Engineer: A tryptophan sits in a loop at the site this nanobody is modelled against. The target is a DUF4258 domain-containing protein from a Phycisphaerales bacterium.

Target: MLRWMDLRFTQHAKDVIAERKIEVKWVERVLLAPQLVEDADDGLRHFFARILEREGRVLRVVVDPARDAWWVVTAFLDRRMKDRLP

Starting nanobody: QVQLQESGGGLVQPGGSLRLSCAASGSISSNDLMGWYRQAPGKQREPVAISMSASKILYAEPVKGRFTISRDNAQNKVYLQMNSLKPEDTAVYYCWLHIKGQTPPSWGQGTQVTVSS

Computed backbone of the complex, before any changes:
């Protein structure tokens, strides 16, 4: 699913995804099949879904929906969401 | 709670076209996320097209160039124009909508698309 032409990653997002051992295909899966989407006060959107490859932990993907593209700003496994998704 | 109803599915020959419609019970704004998903027999439901805004649309690779998502906010409808249909496009197609401030996202009940000789 590599052909998401308007989806971009900031350098910070690339660094933290690598450091946290998050696969880009998981980030893409969360954005394409989110279980929960929230709008934050700072204008960012947060997408959540469980990742079976990581014991069903919830991956949070944070997107800045800027005018010309959607930028992934950061991503992390969010332990506080453990019981908030099915 | 917004309710979604798909229509426009059916039987079509390879190379044919179909236009799916999704009627929403509430208003659709330019900031709502909308999408179409499909599920073939024995497979997991997969995304087909997602509209992140009026100008930002993501398509799954197998359908890019053949399918077009669009919306008509005045009629509270979302469409999927499917051209050059292939047997591997056979699936139940689901409309999906996330209205800002409403969680979880809404799903339609699905419409069957069958592409066969």
């Amino acid at each position: 699913m590599l052909r998401w032409m308007d989806l971009r990653f900031t350098q910070h997002a690339k660094d933290v995804i690598a450091e946290r051992k998050i696969e880009v295909k998981w980030v893409e899966r969360v954005l394409l099949a989110p279980q929960l989407v929230e709008d934050a006060d700072d204008g960012l959107r947060h997408f959540f879904a469980r990742i079976l490859e990581r014991e069903g932990r919830v991956l949070r993907v944070v997107v800045d929906p800027a005018r010309d593209a959607w930028w992934v700003v950061t991503a992390f496994l969010d332990r506080r969401m453990k019981d908030r998704l099915p | 709670q917004v309710q979604l109803q798909e229509s426009g599915g059916g039987l079509v020959q390879p190379g044919g076209s179909l236009r799916l419609s999704c009627a929403a019970s509430g208003s659709i704004s330019s900031n709502d996320l909308m999408g179409w998903y499909r599920q073939a027999p024995g497979k997991q439901r997969e995304p087909v097209a997602i509209s992140m805004s009026a100008s930002k649309i993501l398509y799954a690779e197998p359908v890019k160039g053949r399918f077009t998502i669009s919306r008509d906010n005045a009629q509270n409808k979302v469409y999927l124009q499917m051209n050059s249909l292939k047997p591997e496009d056979t699936a139940v197609y689901y409309c999906w909508l996330h209205i800002k401030g409403q969680t979880p996202p809404s799903w339609g009940q699905g419409t069957q698309v069958t592409v066969s000789s």

Analyst: That is target Trp70, numbering each chain sequentially. Every structure and binding change here is computed, and none is confirmed by measurement.

Engineer: The first trial is Ser55Asp/Leu58Arg/Tyr59Pro in the binder's CDR2. Ser55 has no steady partner, Leu58 rests against target Trp4 and Asp6, and Tyr59 grazes Arg3 and Trp4. Better, worse or the same?

Analyst: Predicted worse. The variant has no reliable placement, so contacts cannot explain why.

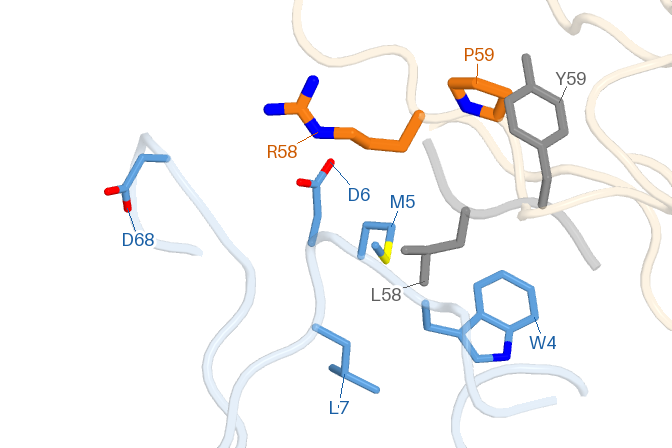
Leu58Arg/Tyr59Pro laid onto the earlier pose near target Trp4 and Asp6, with old side chains gray, new ones orange and target residues blue. Here and below, any dashes link polar atoms that lie close in one sampled model; the discussion ignores those that don't recur across predictions.

Engineer: Is Asn31Arg/His98Gln a gain or a loss? In CDR1, Asn31's backbone hydrogen-bonds to target Arg45. In CDR3, His98 lies against target Val37 and bonds to its backbone.

Analyst: A predicted gain, and both carry forward. Arg31 keeps the backbone bond and adds a salt bridge to target Asp39, while Gln98 retains only the packing. The charge pair may outweigh repulsion from nearby Arg45, though neither edit is isolated.

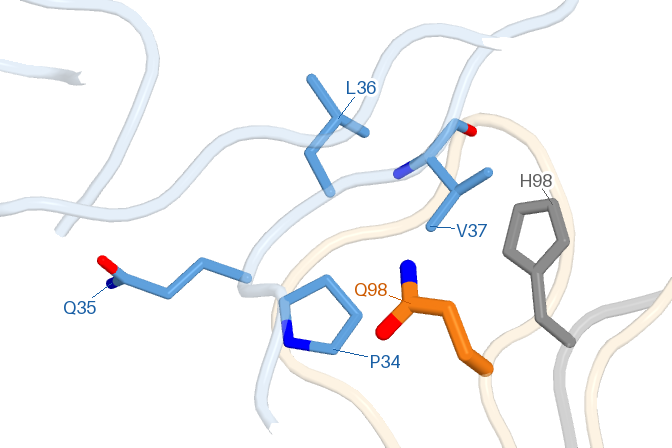
His98Gln beside target Leu36 and Val37.

Engineer: Can I order Ile57Leu/Lys100Tyr/Thr103Ser without losing binding? Ile57 brushes target Trp70. In CDR3, Lys100 salt-bridges target Asp39, and Thr103 contacts Leu36, Leu85 and the Gln35 backbone.

Analyst: No, predicted binding drops sharply. With no trustworthy pose, the cause is unclear.

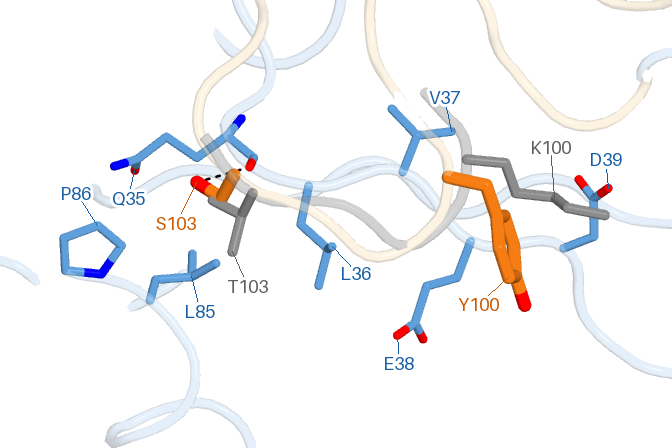
Thr103Ser and Lys100Tyr near target Leu36 and Asp39.

Engineer: Would switching to Leu58Ser/Tyr59Glu/Gly101Leu improve our hit? Leu58 meets target Trp4 and Trp70, Tyr59 skims Trp4, and Gly101 pairs backbones with target Val37.

Analyst: No, a large predicted setback, with the pose unresolved. Serine may sacrifice hydrophobic contact, or leucine may crowd the backbone pairing.

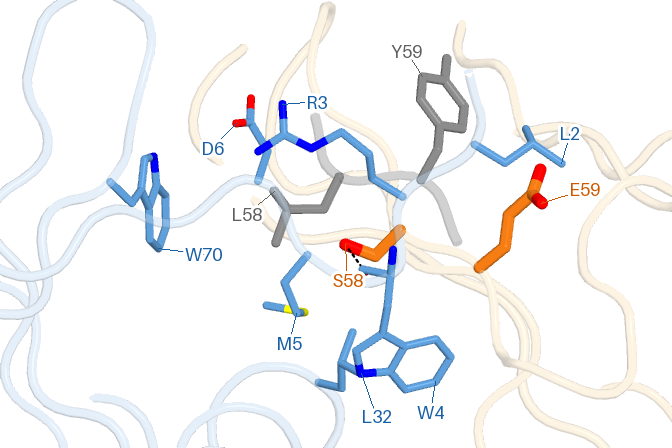
Leu58Ser/Tyr59Glu near target Trp4 and Trp70.

Engineer: How does Ile57Leu/Lys100Tyr alone compare with the best design so far? It again replaces the light touch on target Trp70 and the Asp39 salt bridge.

Analyst: About the same in prediction, so it is not kept. Leu57 has no steady contact. Tyr100 lies along target Val37, Glu38 and Asp39 and bonds to the Asp39 backbone, perhaps compensating for the lost bridge.

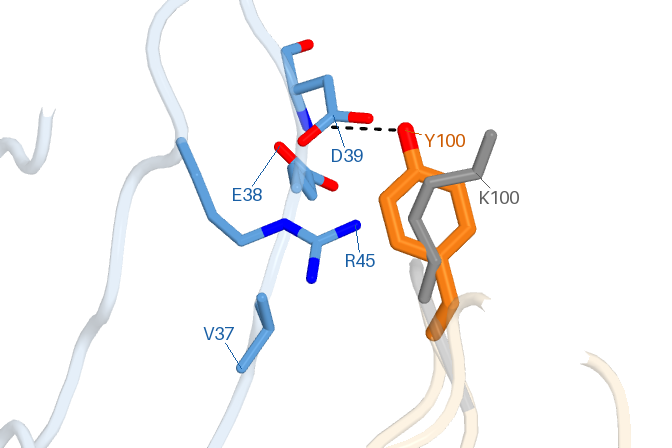
Lys100Tyr beside target Val37, Glu38 and Asp39.

Engineer: Gain or loss for Lys100Tyr/Thr103Ser/Pro105Leu? Lys100 and Thr103 hold the contacts already described, and Pro105 grazes target Pro34 and Gln35.

Analyst: A predicted gain, and all three carry forward. The pose shifts: Tyr100 meets target Asp39 and Arg45, Ser103 touches Leu36 and bonds to the Val37 backbone, and Leu105 covers Pro34. Binder Ile50 reaches target Trp70, while Arg31 loses its bridge. Adding Thr103Ser to Ile57Leu/Lys100Tyr hurt badly, so its effect seems to depend on the accompanying edits.

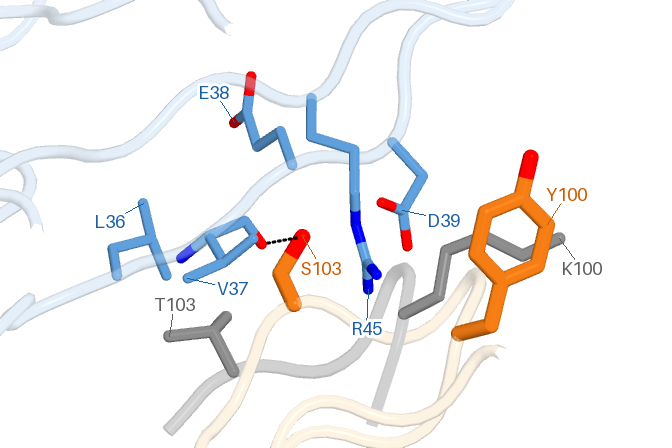
Thr103Ser and Lys100Tyr near target Val37, Asp39 and Arg45, with the old binder laid onto the new pose.

Engineer: Is Arg31Ile/Tyr59Trp/Tyr100His safe to order? Arg31's backbone bonds to target Arg45, Tyr59 skims Leu32, and Tyr100 contacts Asp39 and Arg45.

Analyst: No, binding is expected to drop. Trp59 reaches target Trp4, but Ile31 and His100 have no steady partners, and binder Gln98 loses its hydrogen bonds to Asp39 and Arg45. Loosening around that charged pair probably costs more than the tryptophan adds.

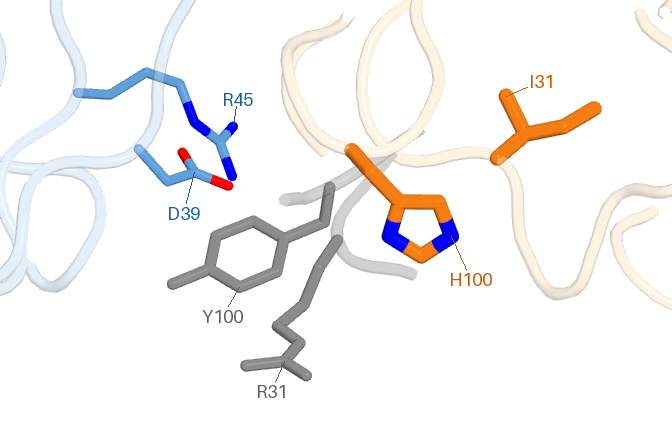
Tyr100His and Arg31Ile near target Asp39 and Arg45.

Engineer: Would Ile57Leu/Ile99Leu/Ser103Leu improve things? Ile57 brushes target Trp70, Ile99 brushes Asp39, and Ser103 touches Leu36 and bonds to the Val37 backbone.

Analyst: No, a large predicted setback. Leu57 stays peripheral and Leu99 has no steady contact. Leu103 still meets target Leu36 but loses the hydrogen bond, and both Gln98 bonds go too. Those polar losses may explain it.

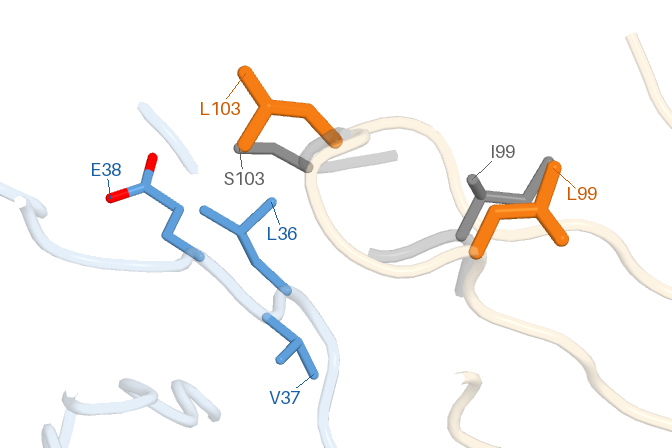
Ser103Leu and Ile99Leu near target Leu36 and Val37.

Engineer: Is Tyr100Leu/Ser103Gly better, worse or the same? These residues hold target Asp39 and Arg45, and Leu36 and Val37, respectively.

Analyst: Far worse in prediction. Leu100 keeps only Arg45, and Gly103 disengages. Binder Arg31 regains its Asp39 bridge, but that apparently cannot make up for a weaker CDR3 grip.

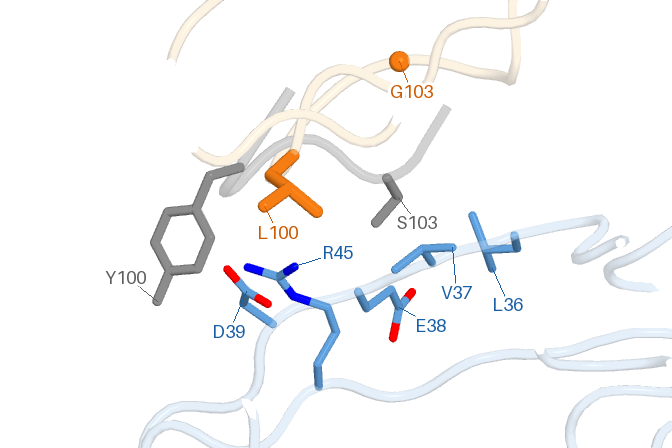
Tyr100Leu/Ser103Gly near target Leu36, Val37, Asp39 and Arg45.

Engineer: Gain or loss for Ile99Gln/Gln102Arg/Pro104Arg? Ile99 grazes target Asp39, Gln102 grazes Val37 and Asp39, and Pro104 has no steady partner.

Analyst: Neither, by prediction, and nothing is kept. All three new side chains only skim the target. Positive charge seems to add little without a salt bridge.

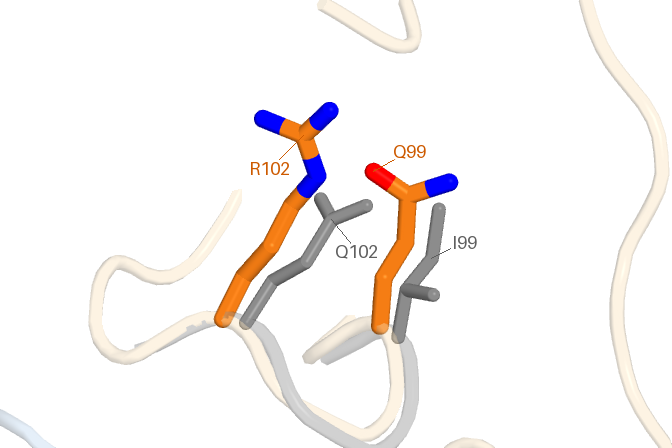
Gln102Arg and Ile99Gln, with no target residue close enough to draw.

Engineer: Can I safely order Ile50Tyr/Leu58Pro/Ser103Gly? Ile50 contacts target Leu32 and Trp70, and Leu58 meets Asp6, Leu7, Leu31 and Trp70. Ser103 holds Leu36 and Val37.

Analyst: No, expected binding falls steeply, and no dependable pose emerges. Bulky tyrosine and backbone-constraining proline could disrupt the hydrophobic patch, but glycine may contribute too.

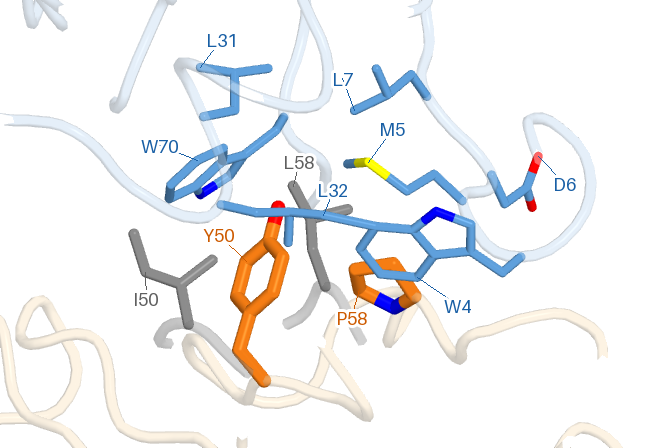
Leu58Pro and Ile50Tyr near target Leu31, Leu32 and Trp70.

Engineer: Would swapping to Ile57Leu/Gln98Arg/Leu105Pro improve our hit? Ile57 brushes target Trp70, Gln98 touches Val37 and bonds to Asp39 and Arg45, and Leu105 covers Pro34.

Analyst: Yes, a predicted improvement, and all three carry forward. Arg98 lies against target Val37, bonds to its backbone and salt-bridges Asp39, despite nearby Arg45. Leu57 remains marginal and Pro105 disengages, so arginine is the likeliest cause, though it is not isolated.

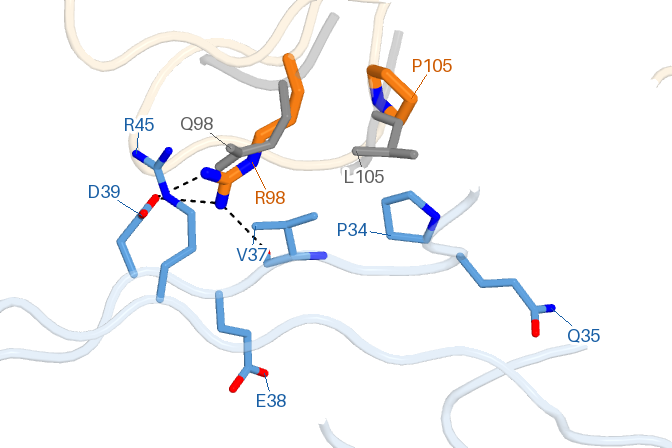
Gln98Arg/Leu105Pro near target Pro34, Val37 and Asp39.

Engineer: How does Ser55Arg/Tyr59Asn/Tyr100Ser compare with the best design so far? Ser55 has no steady partner, Tyr59 skims target Leu32, and Tyr100 rests against Asp39.

Analyst: Predicted far worse. Ser100 hydrogen-bonds to Asp39, while Arg55 and Asn59 engage little. The pose shifts and Arg98 loses its bond to the target's Val37 backbone. Perhaps the tyrosine ring helps seat CDR3.

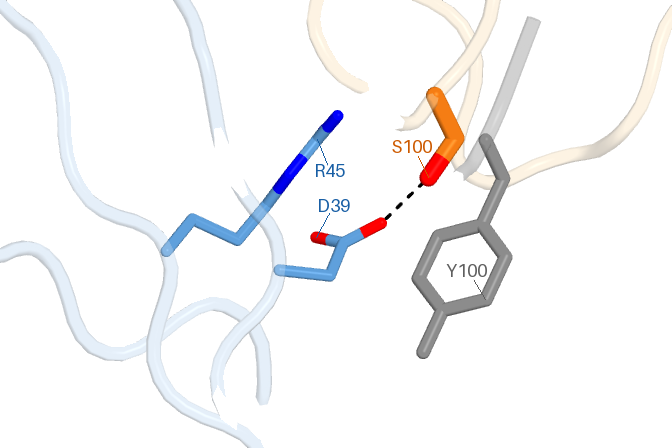
Tyr100Ser near target Asp39 and Arg45.

Engineer: Gain or loss for Leu33Gly/Leu57Met/Leu58Ile? CDR1's Leu33 contacts target Val37, Arg45 and Phe47. Leu57 brushes Trp70, and Leu58 meets target Leu7, Leu31 and Trp70.

Analyst: A large predicted loss, with no reliable placement. Glycine plausibly leaves a gap over Phe47, and isoleucine's branching may fit poorly.

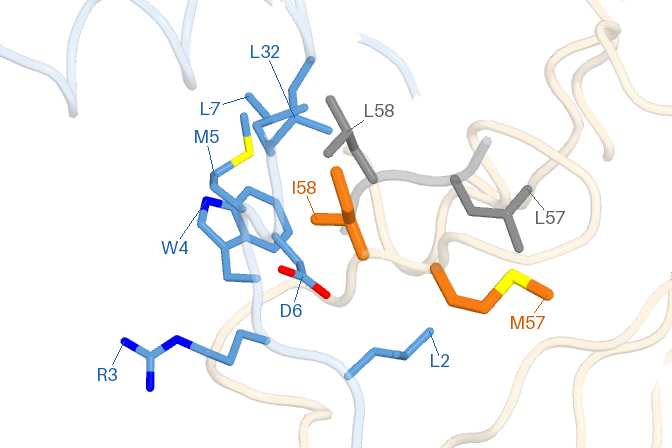
Leu58Ile and Leu57Met near target Trp4, Leu7 and Leu32.

Engineer: Can I order Lys56Arg/Leu57Asn without worry? In CDR2, Lys56 lies along target Asp68, Ala69 and Trp70 and bonds to the Pro65 and Arg67 backbones. Its own backbone bonds to Trp70, which Leu57 grazes.

Analyst: No, predicted binding drops sharply. The pose shifts and Asn57 disengages. Arg56 trades those hydrogen bonds for one to the Asp68 backbone and approaches target Arg8, a like charge. Lysine's compact tip probably suits this loop better.

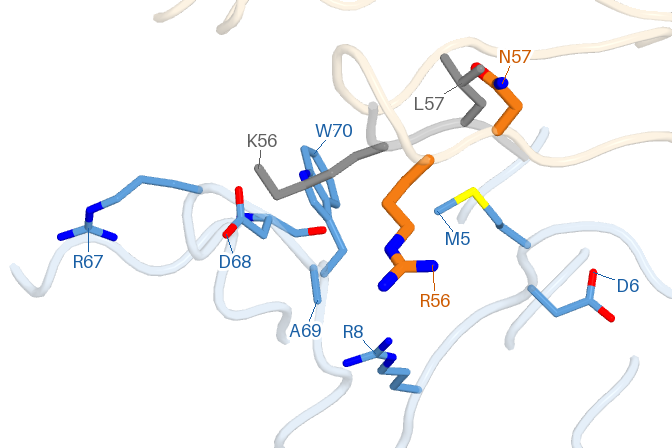
Lys56Arg/Leu57Asn near target Arg8, Asp68 and Trp70.

Engineer: Would Lys56Arg/Leu58Pro/Tyr100Thr be an improvement? Lys56 holds that same loop, Leu58 meets target Leu7, Leu31 and Trp70, and Tyr100 rests against Asp39.

Analyst: No, a large predicted setback. In a shifted pose, Arg56 loses the loop hydrogen bonds, Pro58 loses target Leu7 and Leu31, and Thr100 moves to Glu38 and Arg45. Any of these could contribute.

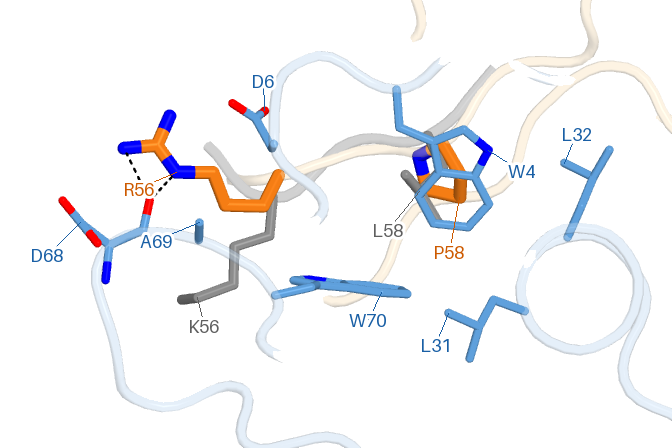
Lys56Arg/Leu58Pro near target Leu31, Asp68 and Trp70.

Engineer: Which design comes out best overall?

Analyst: The one carrying Asn31Arg/Ile57Leu/His98Arg/Lys100Tyr/Thr103Ser. It is predicted to bind far better than the start, with moderate confidence in the interface.

Final nanobody: QVQLQESGGGLVQPGGSLRLSCAASGSISSRDLMGWYRQAPGKQREPVAISMSASKLLYAEPVKGRFTISRDNAQNKVYLQMNSLKPEDTAVYYCWLRIYGQSPPSWGQGTQVTVSS

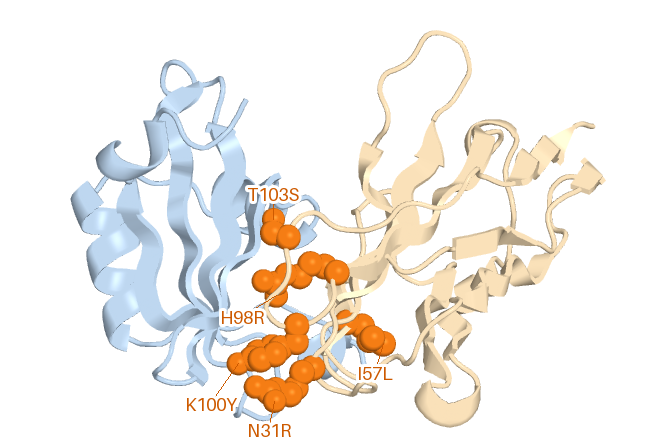
The final complex, target pale blue and binder pale orange, with side chains that differ from the start as orange spheres.

Engineer: What does this target want from a binder?

Analyst: The predictions favor hydrophobic side chains, binder Ile50, Met52 and Leu58, around target Trp70 and its neighboring patch, with Lys56 bonding to the loop backbone. Along the target's strands, they favor Leu33 over Phe47, Arg98 reaching Val37 and Asp39, and Tyr100 against Asp39, supported by backbone bonds from binder Arg31 and Gly101. They disfavor arginine at 56, replacing Leu58, shrinking Leu33 or Tyr100, and glycine or leucine at 103, and they show no reward for added charge that finds no partner. Since the edits come in groups, each single-position preference remains an inference.